Researcher: A tyrosine sits among acidic residues on a loop of our target, a DUF4352 domain-containing protein from Corynebacterium, and a nanobody is modelled against it.

The target sequence is: MKKLLPILAIPLALTACSNDAEPDNTPSTEAKASETTSAAPTESAEEEREIGEELQLGSNASDDVTFKVTDITLGEECKYGTHNYADQPYDLEGAQYLQITAEVDAKKVASDGGKDSVQLEDPEFSDEDGYTQPALPAVDCRDADDGHETWTTTINNGEKKRIYGAYEVPQGLKQITIDRYTFNLEGK

The starting nanobody is: QGQLVESGGGLVQPGGSLRLSCADAGDDFSSYSLAWYRQAPGKERELVARINKKGSTAYADFVKGRFTISRDNAKSTLYLQMNSLKPEDTAMYYCARIRIQGSLSIDVYWGQGTRVTVSA

Here is the predicted structure of the unmutated complex.
Amino acid sequence: MKKLLPILAIPLALTACSNDAEPDNTPSTEAKASETTSAAPTESAEEEREIGEELQLGSNASDDVTFKVTDITLGEECKYGTHNYADQPYDLEGAQYLQITAEVDAKKVASDGGKDSVQLEDPEFSDEDGYTQPALPAVDCRDADDGHETWTTTINNGEKKRIYGAYEVPQGLKQITIDRYTFNLEGK
Amino acid sequence: QGQLVESGGGLVQPGGSLRLSCADAGDDFSSYSLAWYRQAPGKERELVARINKKGSTAYADFVKGRFTISRDNAKSTLYLQMNSLKPEDTAMYYCARIRIQGSLSIDVYWGQGTRVTVSA
């Protein structure tokens, strides 16, 4: 069983290049350990993207597949209401809903891996120790009724879709990763 | 951190019922939210139902009132009563225990799964 899907963003951590160590082109000298490190906590944060920005979906440069996040909200109310299958609304126990809308335009899904379609994965975030955590689907939130499809819907070659996802996330979360791109949540 | 063991899967006819169980051998079962997920062949794993520490529940829309999640903290066991089963419910069913903490951490521990097959 082979995992053919594009690599989910394992963001960050690799660009020690802010101006750093080695943008130098030629050391004509010994290979001594460079100690040029940014003392600033900016090493990962400089990759934040903006709502409305058109971004490549996935890492295959032969694809012409883009997405654009159109809204991000945090709060305790589901945008399209909640299911009424349980006796009472789900108690978040101090967590909150992260709700995202986006547009995906799959103008061309390259044929070089047997793949005819793309999909977004659920968002992720880093915990306080730097480990990646998944955002959990907020199933108590109803599906959209305005033409947005489910966040992880399959998008075939040549299709363009609007999508909505709702997720349960902790309070105090400052960033979220969608695909491989990080978005700021402050003020949302 | 205990081991989660699912049971109760099997083959049933459409319209039938099954009760899934998930036993947790760990010491702190009551401190977790619990969930059932399912995964049909060729599909992504999807959330079926959640129950938090206080017994609050949420269900995926496809459940449509047919399933009931419950927990027994004294027995450290999670249940899923599945009624009115349809062929579309055929999947591996996994239990999970989940904790969302103020350290922005989500601890998820999975069971090995139990198979449910609904066929005419």

How do they meet?

Modeller: Every structure and outcome here comes from computation, not measurement. That tyrosine is target Y90, and the binder's CDR2 gathers around it and the nearby D91 and E93. CDR3 covers a hydrophobic patch formed by target F125, L136, P170 and L173, bordered by the acidic run D127, E128 and D129. Each variant is compared with the template, meaning the best design so far.

Researcher: What does I106L do in CDR3?

Modeller: It underperforms in silico. Binder I106 rests against target F125 and L136, with its backbone hydrogen-bonded to target Q133. With leucine, no reliable binding arrangement emerges. The two side chains are similarly hydrophobic, so shape may matter: isoleucine branches next to the backbone, and leucine one carbon farther out.

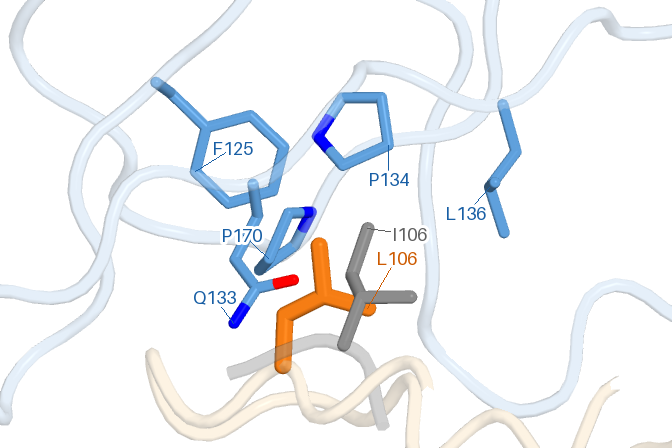
Binder I106L, with the old side chain gray, the new one orange, and target F125, Q133, P134, L136 and P170 blue. Dashes in these pictures mark polar contacts in a single prediction; only those that persist from model to model count as bonds in the text.

Researcher: And I106E, at the same position?

Modeller: Predicted binding is much weaker, and the nanobody cannot be placed with confidence. Glutamate would bring a charge against target F125 and L136, which probably offer nothing to repay the loss of its surrounding water.

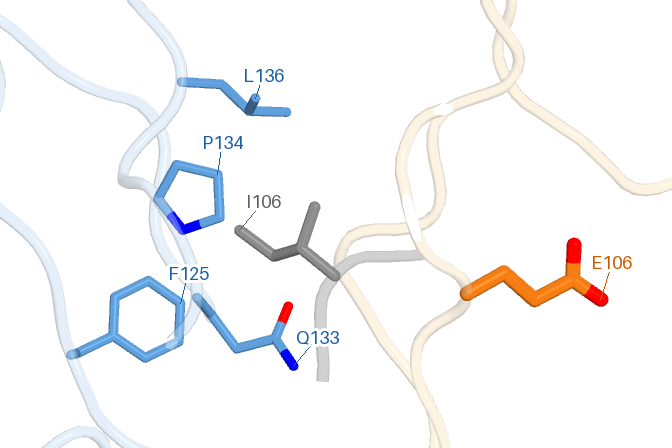
Binder I106E, laid onto the template's pose, with target F125, Q133, P134 and L136.

Researcher: What about N52Y in CDR2?

Modeller: That variant underperforms by a wide margin in silico. Binder N52 lies against target Y90 and E93 and hydrogen-bonds to the backbone of target D91. The tyrosine variant has no dependable pose. A large ring may not fit where the compact amide does.

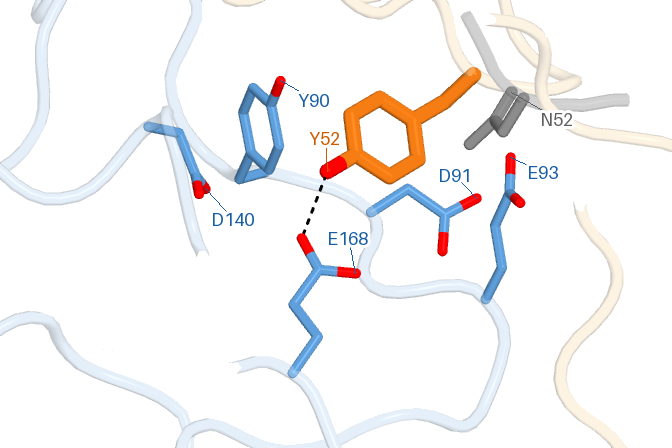
Binder N52Y near target Y90, D91, E93, D140 and E168.

Researcher: How does N52L compare with the template?

Modeller: Its predicted binding is far weaker, again without a settled pose. Leucine is close to asparagine in size, but its side chain cannot hydrogen-bond to the target's D91 backbone. That suggests bulk is not the only issue here.

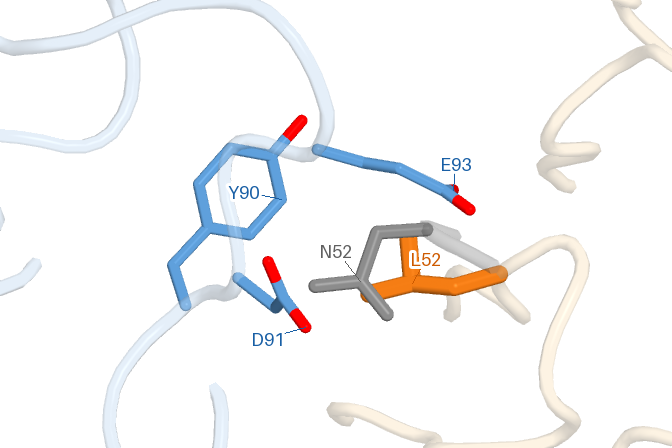
Binder N52L beside target Y90, D91 and E93.

Researcher: Farther along CDR2, what happens with A58T?

Modeller: It underperforms heavily in silico. The methyl group of binder A58 tucks against target Y90 and D140, whereas threonine leaves the complex uncertain. I infer that there is little room for a branched side chain.

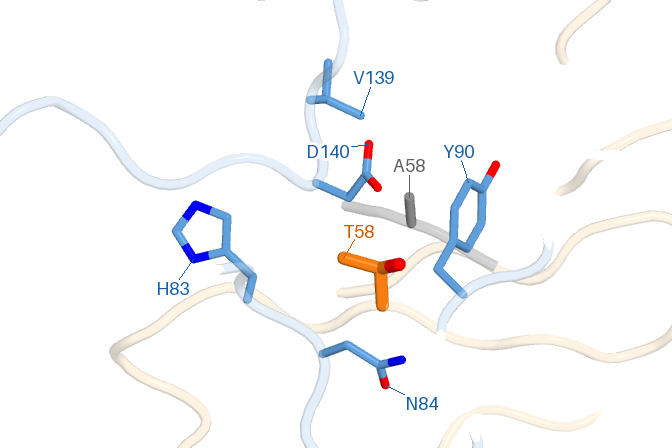
Binder A58T with target H83, N84, Y90, V139 and D140.

Researcher: What does Q101D do in CDR3?

Modeller: Predicted binding is about the same, so the template stays. Binder Q101 only grazes target P170, and aspartate finds no consistent partner. Elsewhere, binder N52 loses contact with target Y90, and binder S103 loses its packing and backbone hydrogen bond with target E128. Position 101 looks peripheral, though the contacts don't explain why those other losses cost so little.

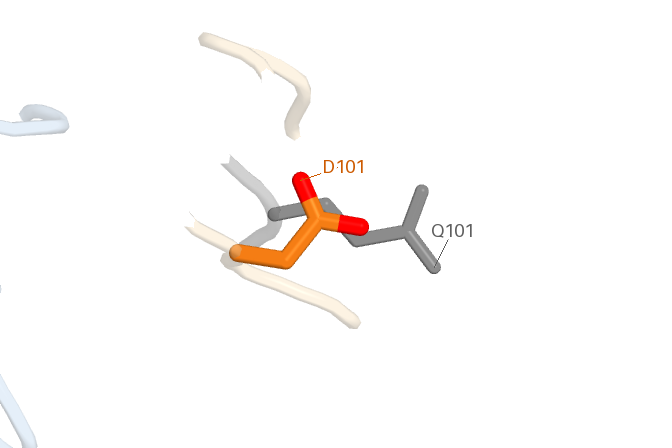
Binder Q101D, with no target residue near enough to draw.

Researcher: Back in CDR2, how does N52H fare?

Modeller: Much weaker binding is predicted, with no trustworthy placement. Histidine can form hydrogen bonds, but its ring presumably cannot reproduce the amide's fit against target Y90, D91 and E93. Together with tyrosine and leucine, it points to a need for both small size and the hydrogen-bonding geometry of asparagine.

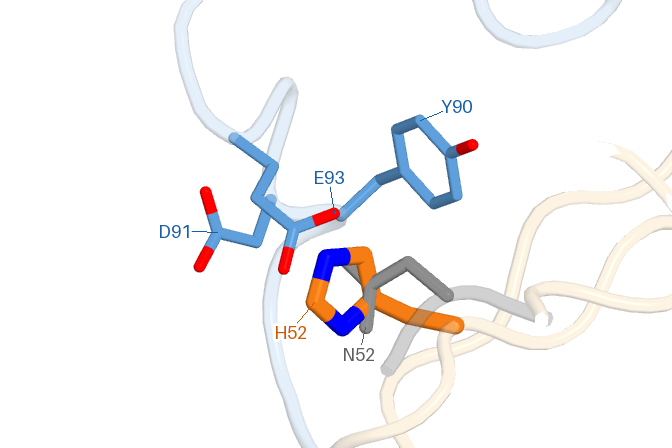
Binder N52H alongside target Y90, D91 and E93.

Researcher: And S105N in CDR3?

Modeller: It underperforms in silico. Binder S105 makes only glancing contact with target D127 and Q133, yet asparagine leaves the pose in doubt. Such light contacts don't account for the result.

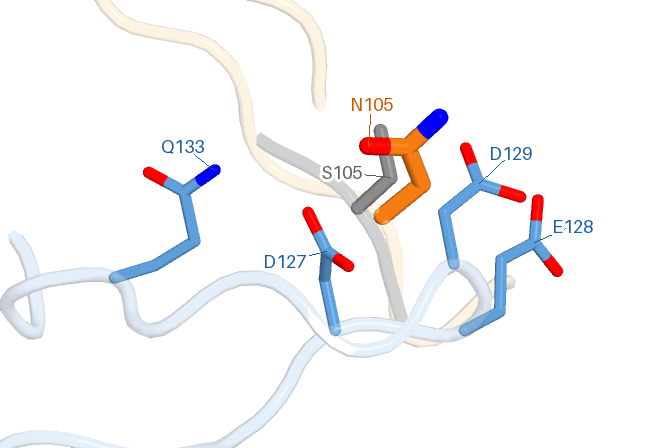
Binder S105N near target D127, E128, D129 and Q133.

Researcher: What about S105R?

Modeller: It comes out level in silico and is not kept. Arginine lies against target D127 more fully than serine does, but binder I100 loses target P170, and binder L104 loses target L173. A gain at the acidic border may be cancelled by losses on the hydrophobic patch.

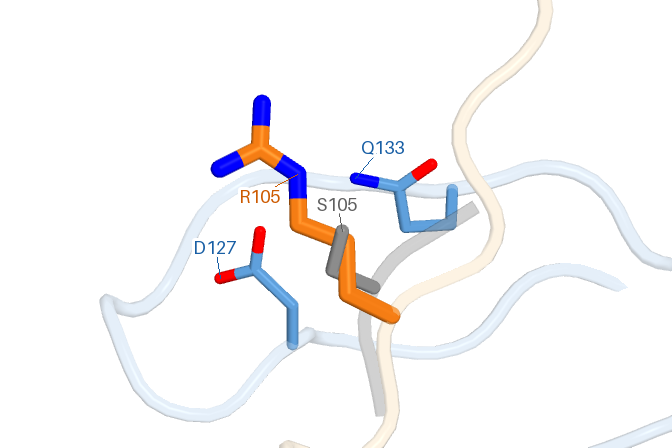
Binder S105R with target D127 and Q133.

Researcher: What happens when S103R and I106V come together in CDR3?

Modeller: The pair outperforms the starting design in silico and becomes the template. Binder R103 keeps serine's packing and backbone-to-backbone hydrogen bond with target E128, and adds salt bridges to target E128 and D129. Binder V106 retains target F125 and the backbone bond to Q133, while touching P134 in place of L136. A positive charge plausibly suits the acidic loop, and valine preserves the early branching that leucine lacks. This variant alone cannot divide the credit.

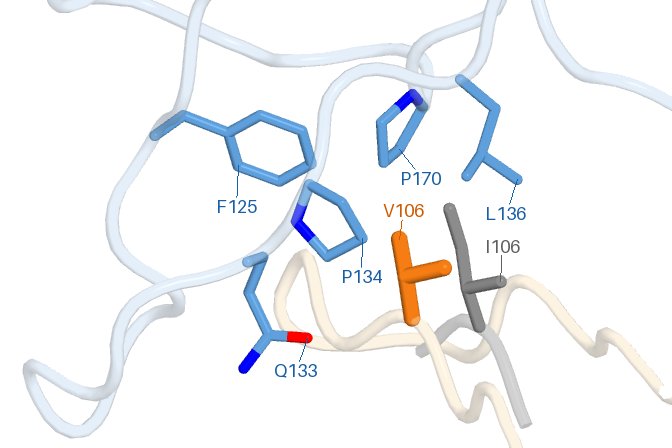
Binder I106V among target F125, Q133, P134, L136 and P170.

Researcher: How does Y59Q in CDR2 fare?

Modeller: Predicted binding is stronger, and the substitution is carried forward. Both the old tyrosine and the new glutamine lean on target Y85, so an aromatic ring seems unnecessary there. The unchanged partner leaves the gain unexplained.

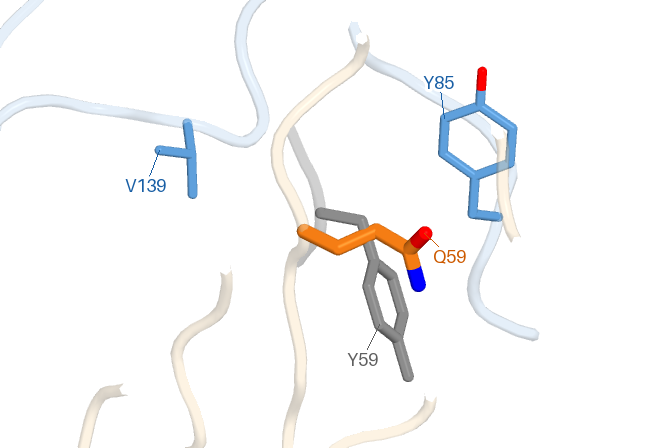
Binder Y59Q near target Y85 and V139.

Researcher: What does S105T do on this template?

Modeller: It underperforms sharply in silico. Where serine only brushes target D127 and Q133, threonine hydrogen-bonds to D127, and binder Q59 gains a backbone hydrogen bond to target H83. These contacts don't explain the drop, a reminder that added hydrogen bonds need not improve a design. Serine stays.

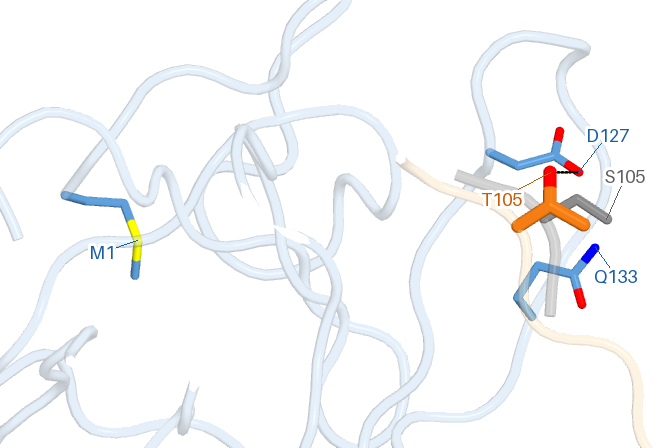
Binder S105T beside target D127 and Q133.

Researcher: And R103S, restoring the original residue there?

Modeller: Predicted binding becomes far weaker, so the template keeps arginine. The salt bridges to target E128 and D129 disappear along with the backbone hydrogen bond, and serine scarcely reaches E128. The nanobody also moves, separating binder L47 from target P137 and binder V106 from target P134. This isolates binder R103 as important in the present template, probably as an electrostatic anchor for CDR3.

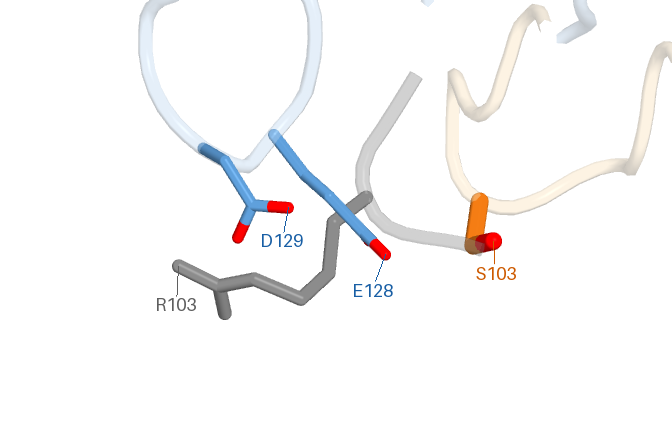
Binder R103S with target E128 and D129.

Researcher: Near the start of CDR3, what about I98E?

Modeller: It outperforms the template in silico and is kept. Glutamate sits against target L136 as isoleucine does, perhaps through its methylene groups. The new contacts appear elsewhere: binder R50 hydrogen-bonds to the backbone of target P137, and binder R50 and A58 both meet target V139. The benefit may come from a snugger seating of CDR2, though how glutamate would cause that is unclear.

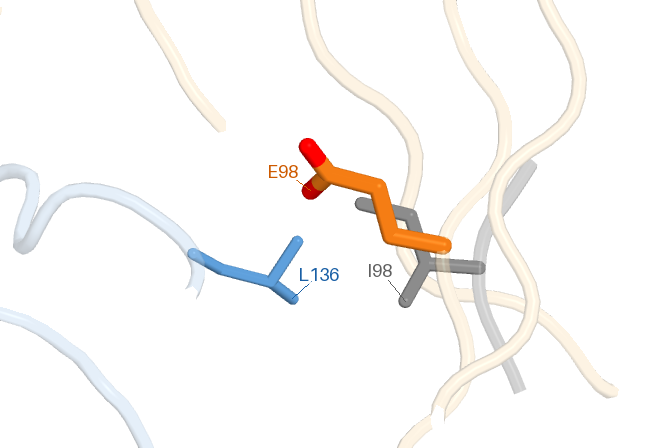
Binder I98E next to target L136.

Researcher: What comes of R50Q in CDR2 together with S105L in CDR3?

Modeller: Predicted binding is much weaker, and neither substitution is kept. In the template, binder R50 contacts target Y90 and V139, bonds to the P137 backbone and forms a salt bridge with E168, while binder S105 just skims target D127 and Q133. The variant has no convincing pose. Glutamine cannot supply that salt bridge, but position 105 is sensitive too, so neither change can be singled out.

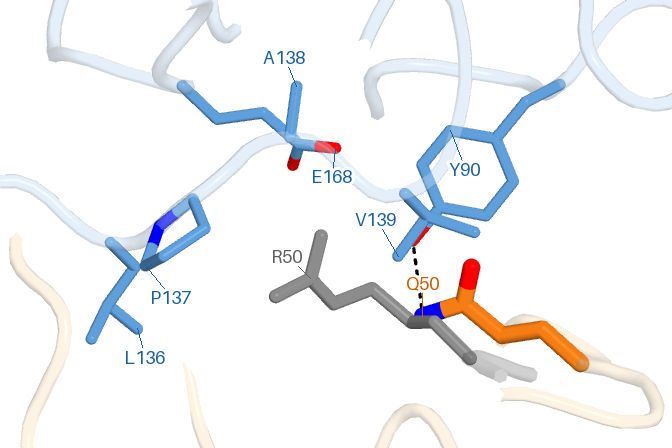
Binder R50Q with target Y90, L136, P137, A138, V139 and E168.

Researcher: Which design is best overall?

Modeller: The one carrying Y59Q, I98E, S103R and I106V. Its predicted binding is far stronger than the starting design's, and its interface is modelled with confidence.

Its sequence is: QGQLVESGGGLVQPGGSLRLSCADAGDDFSSYSLAWYRQAPGKERELVARINKKGSTAQADFVKGRFTISRDNAKSTLYLQMNSLKPEDTAMYYCARERIQGRLSVDVYWGQGTRVTVSA

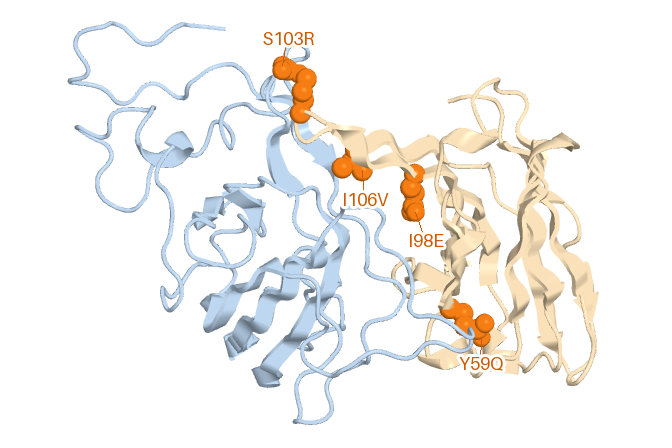
The whole final complex, with the target pale blue, the binder pale orange and the side chains that differ from the start as orange spheres.

Researcher: So what does this target want from a binder?

Modeller: In CDR3, the predictions favor arginine at 103 facing target E128 and D129, and a beta-branched hydrophobic residue, valine or isoleucine, at 106 against target F125. Binder I100 and L104 cover the rest of the hydrophobic patch, though neither is varied. Glutamate is preferred to isoleucine at binder position 98.

In CDR2, they favor compact residues against target Y90: asparagine at 52, bonded to the target backbone, and alanine at 58. Glutamine is preferred to tyrosine at 59. Binder R50, paired with target E168, looks worth keeping, although it is never changed alone.

They argue against larger or nonpolar replacements at binder position 52, threonine at 58, and leucine or glutamate at 106. Serine remains the safest choice at 105, where arginine only matches it and asparagine and threonine weaken predicted binding, despite how lightly that serine touches the target.